The target is 5-hydroxyisourate hydrolase from the Terrabacteria group.

Target sequence: MTGLSTHVLDAVCGVPAVGVGVSLQDAAGGEVASGVTDSDGRIAQVNTDALVPGIYHLVFDTGEWFADNDIRGFYPEVDICFTVDDPDRHYHVPLLLSPYSYSTYRGS

Starting nanobody, numbered sequentially along the chain: QLQLVESGGGLVQAGGSMRLSCAASGSGDAVFEGWHRQAPGKQRELVAAIIGGRIYYDDSVKGRFTISRDNTKNTVYLQMNSLKVEDTAVYYCARLLYDPDDRFYWGQGTQVTVSS

Modelled complex:
């Protein structure tokens, strides 16, 4: 089964970002799964069912997280578009988050 | 495991300069290499970083601090010029590796004290 994980890191404090809401959406904008980052800033598997090959979006509710932590942040949300092309591969799509900048990379 | 060791801290007069070094033992390509600082009674804050080859600075240090990397020594530097009393803090180097752990590795910290 295709496994999709994420990890949100607070780059300013150098710690996991706990309690970030995350939505996995298909190319049509339909939500196929959701989750919230745990005490280590992770969702070990976002998808509840196998993902068919296609284009997906991980949408992070960064605005709510900034507000919950009394942070003035620029991003009401962060939307990361990526491709699933091998149904047997694990995908890791992390977010390195700052109030006015973010980075993502493909982890292994 | 990756280990980070800071050096170069100490006492300096306002307006002066200082260079911090962060030597890494261990392997792995880094996503993030940077310097954080923590003043007494404050939260740790990011000062400067190299993220995927791009350099970022906090607004409070732009134009005064320069981050750089020597790949042959696996060492990251923070050149600090025009130091101010408010730069007084413990400075920590940090790395985030391209590995399954996705965690920050920290040095022990080095004290920088800027006297007026």
């Amino acid at each position: 089964m295709t496994g999709l994980s994420t990890h949100v890191l607070d780059a300013v404090c150098g710690v996991p970002a706990v309690g970030v809401g995350v939505s996995l959406q298909d190319a049509a904008g339909g939500e196929v799964a959701s989750g919230v980052t745990d005490s280590d800033g992770r969702i070990a598997q976002v998808n509840t069912d196998a993902l068919v090959p296609g284009i997906y979006h991980l949408v992070f509710d960064t605005g709510e997280w900034f507000a919950d932590n009394d942070i003035r942040g620029f991003y009401p949300e962060v939307d990361i578009c990526f491709t699933v092309d091998d149904p047997d591969r694990h995908y890791h799509v992390p977010l390195l988050l700052s109030p006015y900048s973010y980075s993502t990379y493909r982890g292994s | 495991q990756l280990q980070l060791v800071e050096s170069g801290g100490g006492l300096v007069q306002a307006g002066g300069s200082m260079r911090l070094s962060c030597a890494a033992s261990g392997s792995g390509d880094a996503v993030f290499e940077g310097w954080h600082r923590q003043a007494p009674g404050k939260q740790r804050e990011l000062v400067a970083a190299i993220i995927g080859g791009r350099i970022y600075y906090d607004d409070s240090v732009k134009g005064r601090f320069t981050i750089s990397r020597d790949n042959t020594k696996n060492t990251v530097y923070l050149q600090m010029n025009s130091l101010k009393v408010e730069d007084t803090a413990v400075y920590y180097c940090a790395r985030l590796l391209y590995d399954p752990d996705d965690r920050f590795y920290w040095g022990q910290g080095t004290q920088v004290t800027v006297s007026s």

Every structure and outcome here is a computer prediction, and no binding has been measured.

The first variant, Phe32Trp in the nanobody's CDR1 loop, scores below the starting design. The original phenylalanine rests against the target's Leu96, a pairing of two nonpolar side chains. With tryptophan, the model cannot place the nanobody reliably. The larger ring may fit poorly, but there is no dependable structure to confirm that.

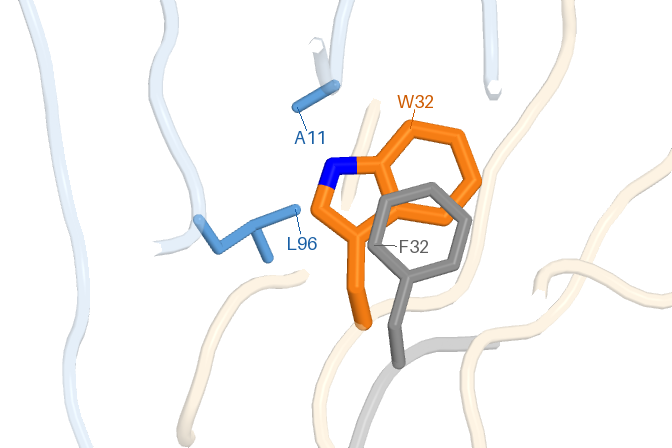
Phe32Trp near target Ala11 and Leu96, with the old side chain in gray, the new one in orange and the target's residues in blue. Here and below, any dashes link polar atoms that lie close in one sampled model; some don't hold up in repeat predictions, and the text doesn't count them.

Phe104Met, in CDR3, also scores below the start. Phe104 lies against the target's Leu9, Gly14 and Leu96, while the methionine variant has no trustworthy docked position. Both side chains are hydrophobic, which suggests that the flat, rigid shape of the ring matters too.

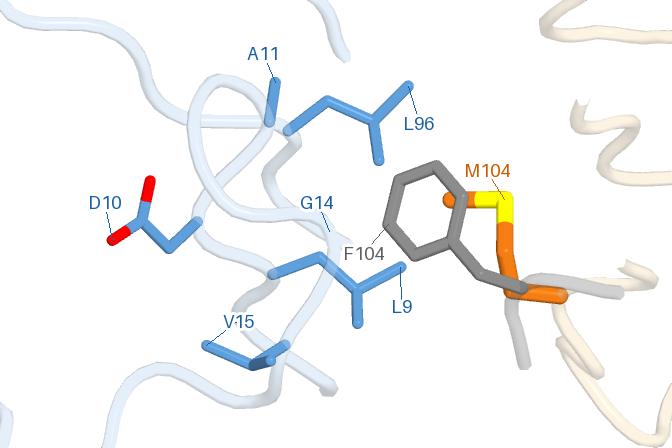
Phe104Met with target Leu9, Gly14, Leu96 and their neighbors.

With Asp102Tyr, in the same loop, the design scores far below the start. The aspartate hydrogen bonds to the target's His92 and Tyr105, nestles against His7 and Tyr105, and makes a backbone hydrogen bond to His7. Tyrosine leaves the arrangement of the complex uncertain. A bulky, neutral ring is probably a poor substitute for a carboxylate among these hydrogen bond donors.

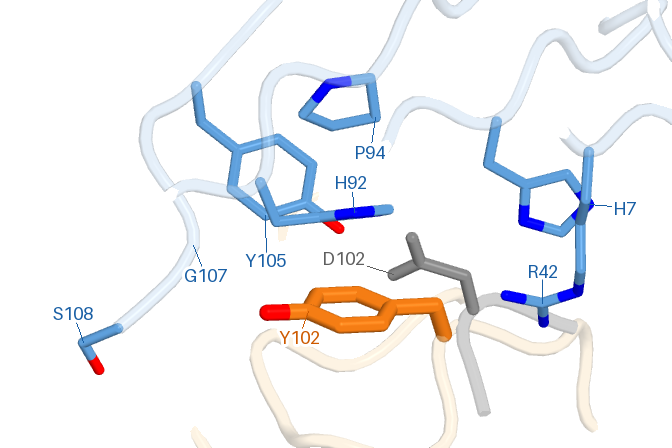
Asp102Tyr among target residues including His7, His92 and Tyr105.

Pairing Tyr56Gln in CDR2 with Asp101Tyr in CDR3 gives a variant that scores about level with the start. Gln56 forms a hydrogen bond to the target's Ser101, which the tyrosine only grazes. Binder position 101 keeps its bond to the target's Arg42, understandably, since it uses the backbone. Meanwhile, the binder's Asp102 loses its close fit against target Tyr105. These changes may cancel or may each matter little, and neither mutation is kept.

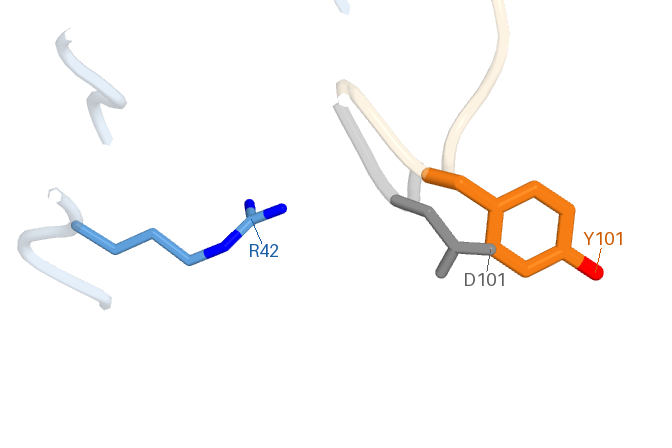
Asp101Tyr beside the target's Arg42.

Asp102Glu scores above the start and becomes the best design so far. Glutamate carries the same charge as aspartate on a side chain one carbon longer. It hydrogen bonds to the target's His7, His92 and Tyr105, and its close contacts extend to His92 and Pro94. Nearby, the binder's Pro100 gains a backbone hydrogen bond to target Arg42, while the binder's Leu96 loses contact with target Tyr105. The extra reach seems to seat the acid better in this polar site.

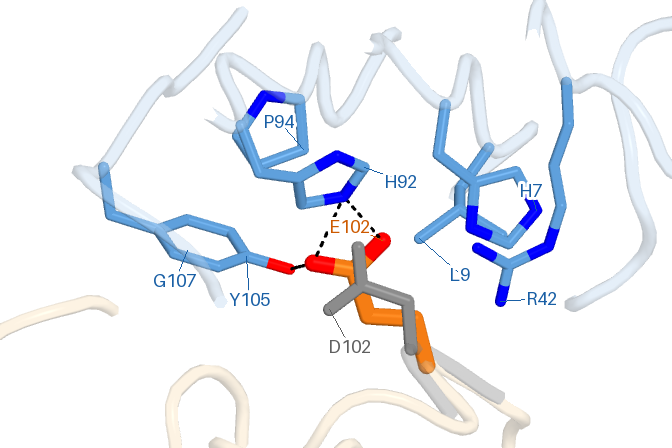
Asp102Glu with target His7, Arg42, His92, Pro94 and Tyr105.

Made on that new background, Tyr56Phe scores about the same as the best design so far and is set aside. Neither ring makes lasting contact with the target here, so removing the hydroxyl has little to disturb. The binder's Leu96 picks up a contact with the target's own Leu96, to no evident benefit.

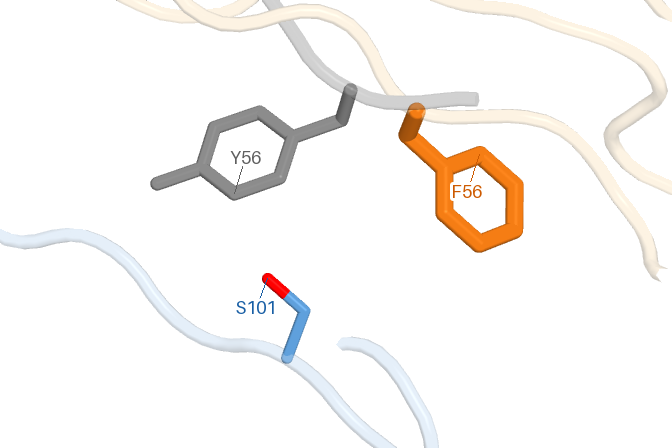
Tyr56Phe and the target's Ser101.

The CDR3 mutation Leu96Ile scores above the best design so far and is carried forward. Leucine sits against the target's Leu9, whereas isoleucine only brushes target Leu9, Leu96 and Tyr105. The binder's Glu102 also stops pressing against target His92, though their hydrogen bond remains. These contacts do not explain the gain. Isoleucine branches closer to the backbone and might help shape the base of the loop, but that is a guess.

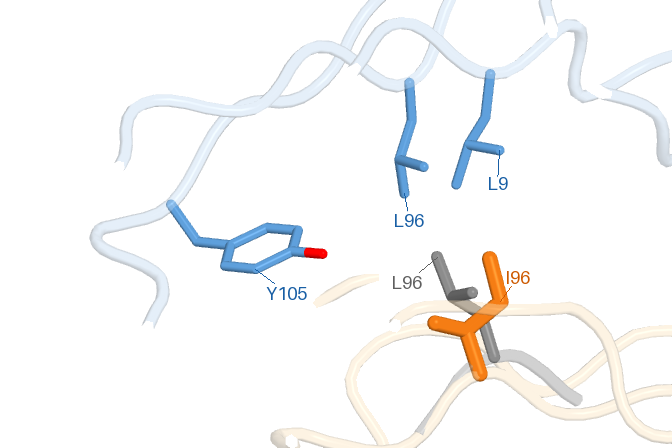
The binder's Leu96Ile with target Leu9, Leu96 and Tyr105.

Together, Glu102Lys and Phe104Leu score far below the best design so far. Before the change, Glu102 bonds to the target's His7, His92 and Tyr105, and Phe104 covers target Leu9 and Gly14. Afterward, the model finds no convincing way to dock the nanobody. Reversing a charge and removing an aromatic ring could each do harm, and this variant cannot separate the two.

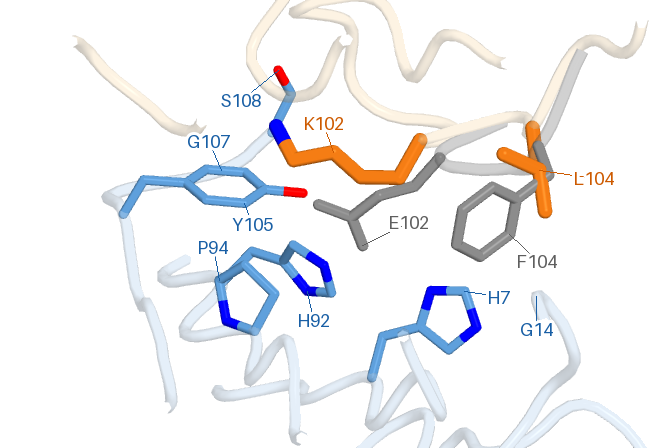
Glu102Lys and Phe104Leu laid onto the earlier design's pose, near target His7, Gly14, His92 and Tyr105.

A variant combining Gly52Leu in CDR2 with Tyr98Trp in CDR3 scores above the best design so far, and both mutations are kept. Glycine has no side chain and makes no consistent contact, but Leu52 reaches the target's Tyr105. Trp98 leans on that same tyrosine, as Tyr98 does, and adds a hydrogen bond to the backbone of target Arg106. More nonpolar surface around Tyr105 and the new bond are both plausible benefits, though this comparison cannot credit either mutation alone.

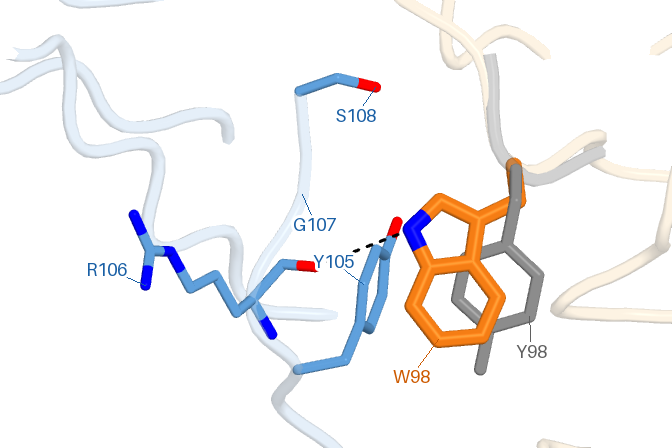
Tyr98Trp alongside target Tyr105, Arg106, Gly107 and Ser108.

On its own, Glu102Lys scores far below the best design so far. Glutamate's hydrogen bonds to the target's His7, His92 and Tyr105 give way to a complex too uncertain to interpret. Lysine's positively charged tip cannot accept hydrogen bonds as a carboxylate does, so the site apparently needs the acid's chemistry as well as a long side chain.

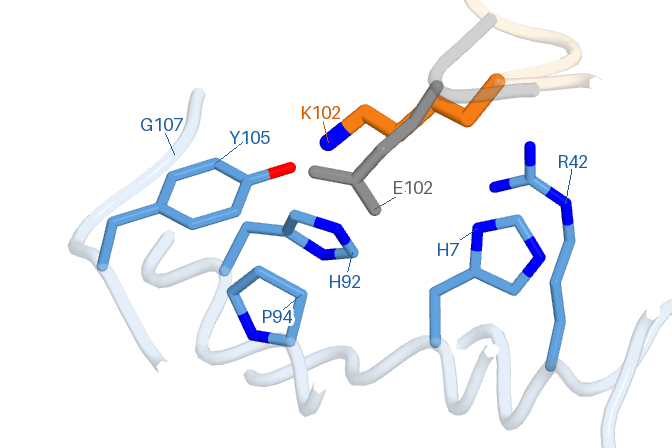
Glu102Lys amid target His7, His92, Pro94 and Tyr105.

Glu33Met, in CDR1, scores on a par with the best design so far and is not adopted. Neither side chain holds a contact with the target, which is probably why this acid can be exchanged for a nonpolar residue with so little effect.

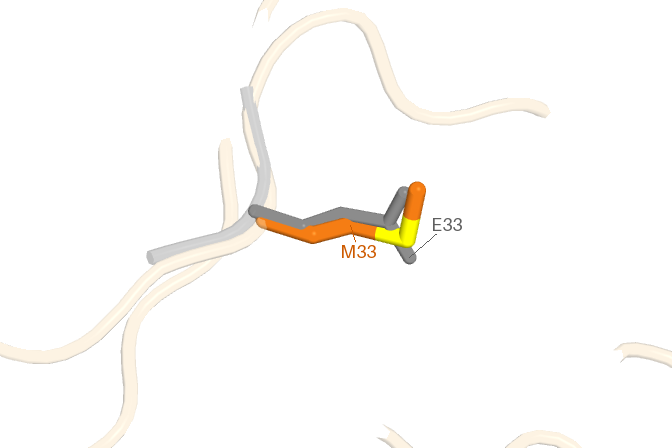
Glu33Met, with no target residue close enough to be drawn.

Going back to aspartate with Glu102Asp scores below the best design so far. The shorter acid keeps the hydrogen bonds to the target's His7, His92 and Tyr105 and still rests against His7, but it loses glutamate's snug contact with Pro94 and Tyr105. Since the charge and the bonding partners are unchanged, glutamate's advantage likely comes from filling the site more completely.

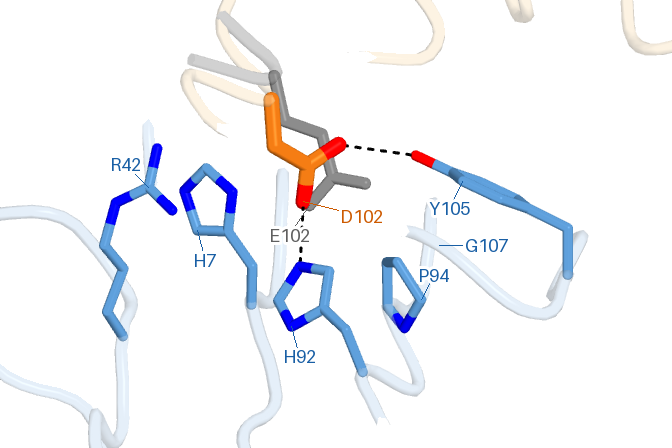
Glu102Asp with target residues including His7, His92, Pro94 and Tyr105.

When Phe104Val is introduced, the variant scores far below the best design so far. Phenylalanine spans the target's Leu9 and Gly14, while valine retains only Gly14. The binder's Glu102 also loses its backbone hydrogen bond to target His7, although it gains close contact with His92. A small side chain seems to leave the nonpolar patch partly uncovered and may unsettle the neighboring stretch of CDR3.

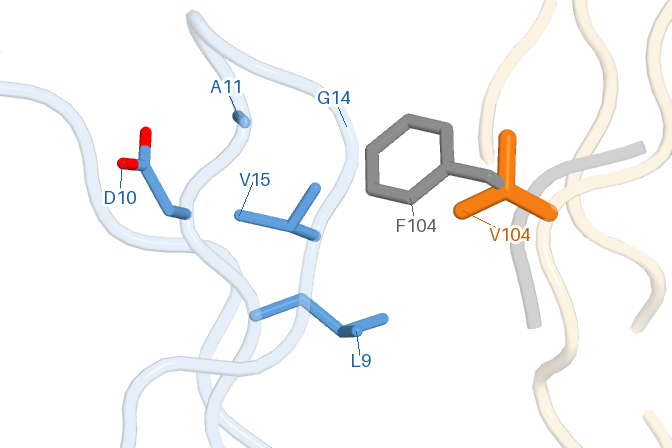
Phe104Val next to target Leu9, Asp10, Ala11, Gly14 and Val15.

A larger ring at the same position, Phe104Trp, scores below the best design so far. Tryptophan touches the target's Ala11, Gly14 and Val15 and hydrogen bonds to the Gly14 backbone, but gives up Leu9. Elsewhere, the binder's Ile51 meets target Leu96, and Glu102 settles against target His92 while losing both its backbone bond and its close fit to His7. The new contacts apparently do not make up for those lost at Leu9 and His7.

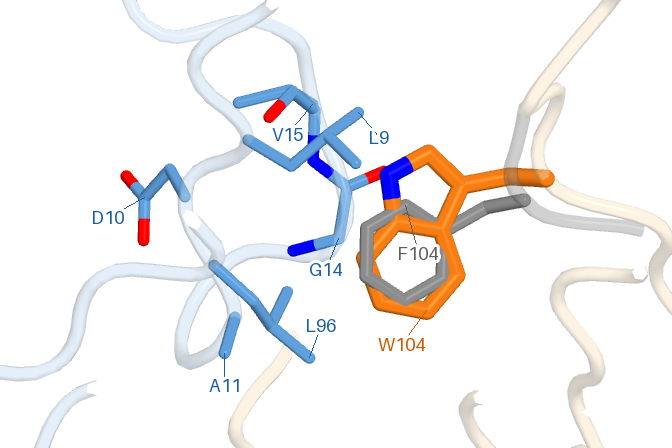
Phe104Trp with target Leu9, Ala11, Gly14, Val15 and Leu96.

Trp98Leu scores roughly even with the best design so far, so tryptophan stays. Leucine still lies against the target's Tyr105, but its side chain cannot hydrogen bond to the Arg106 backbone. A new bond appears between the binder's Arg54 and target Ser103. Either nonpolar contact with Tyr105 is the main job of position 98, or the new bond offsets the lost one.

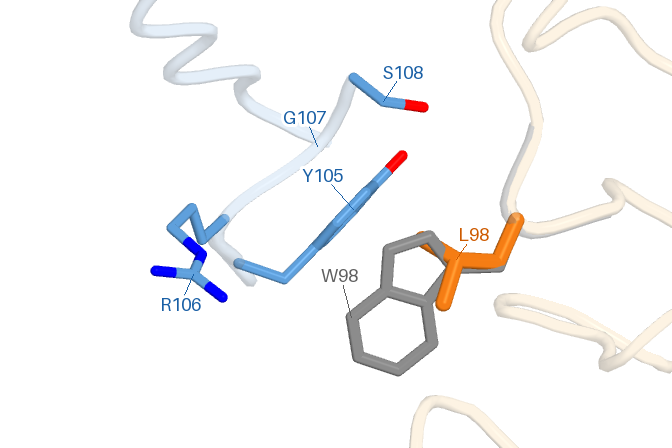
Trp98Leu beside the target segment from Tyr105 to Ser108.

Pro100Gln with Phe104Leu, both in CDR3, scores far below the best design so far. Proline lightly touches the target's Arg42 and Ser108, and glutamine finds no regular partner. Leu104 keeps target Gly14 but loses Leu9, and the backbone bond from the binder's Glu102 to target His7 disappears. The resemblance to Phe104Val points toward position 104, though removing a proline could also loosen the loop, and neither mutation is tested alone.

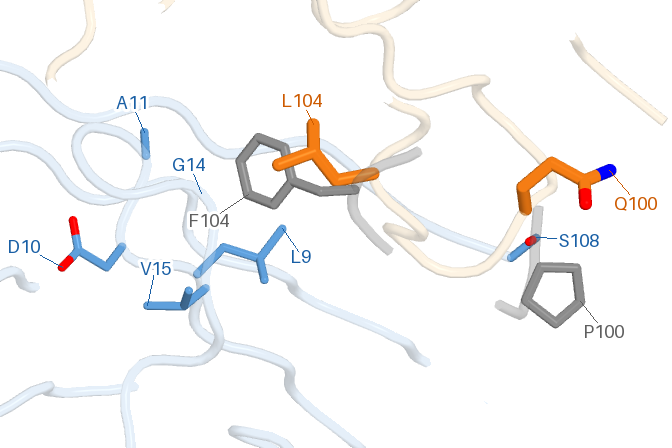
Pro100Gln and Phe104Leu with target residues including Leu9, Gly14 and Ser108.

The best design overall carries Gly52Leu, Leu96Ile, Tyr98Trp and Asp102Glu. It scores far above the start, and its interface is predicted with confidence.

Final sequence: QLQLVESGGGLVQAGGSMRLSCAASGSGDAVFEGWHRQAPGKQRELVAAIILGRIYYDDSVKGRFTISRDNTKNTVYLQMNSLKVEDTAVYYCARILWDPDERFYWGQGTQVTVSS

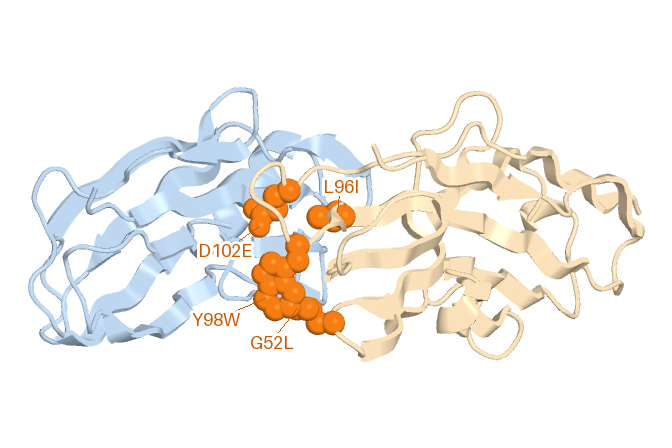
The whole final complex, with the target in pale blue, the binder in pale orange and the side chains that differ from the start as orange spheres.

Against this target, the predictions favor a binder anchored by CDR3 positions 102 and 104. Position 102 does best with glutamate, an acid long enough to bond with the target's His7, His92 and Tyr105 while lying against Pro94, and aspartate is second best. Position 104 does best with phenylalanine, whose ring spans target Leu9 and Gly14.

The predictions also favor nonpolar side chains around the target's Tyr105, supplied by the binder's Val31, Leu52 and Trp98, with leucine serving about as well at 98. Isoleucine is preferred to leucine at binder position 96, for reasons the contacts leave open. In the final model, the backbone of the binder's Asp101 bonds to target Arg42, and framework residues His36, Arg44, Leu46 and Trp106 hold the target's stretch from Ala11 to Gly14, though no variant tests those framework positions.

The mutations tried at binder positions 33 and 56 make little difference to predicted binding. The ones to avoid are lysine or tyrosine in place of the acid at 102, and a smaller, more flexible or bulkier side chain in place of the phenylalanine at 104, even when it brings new contacts.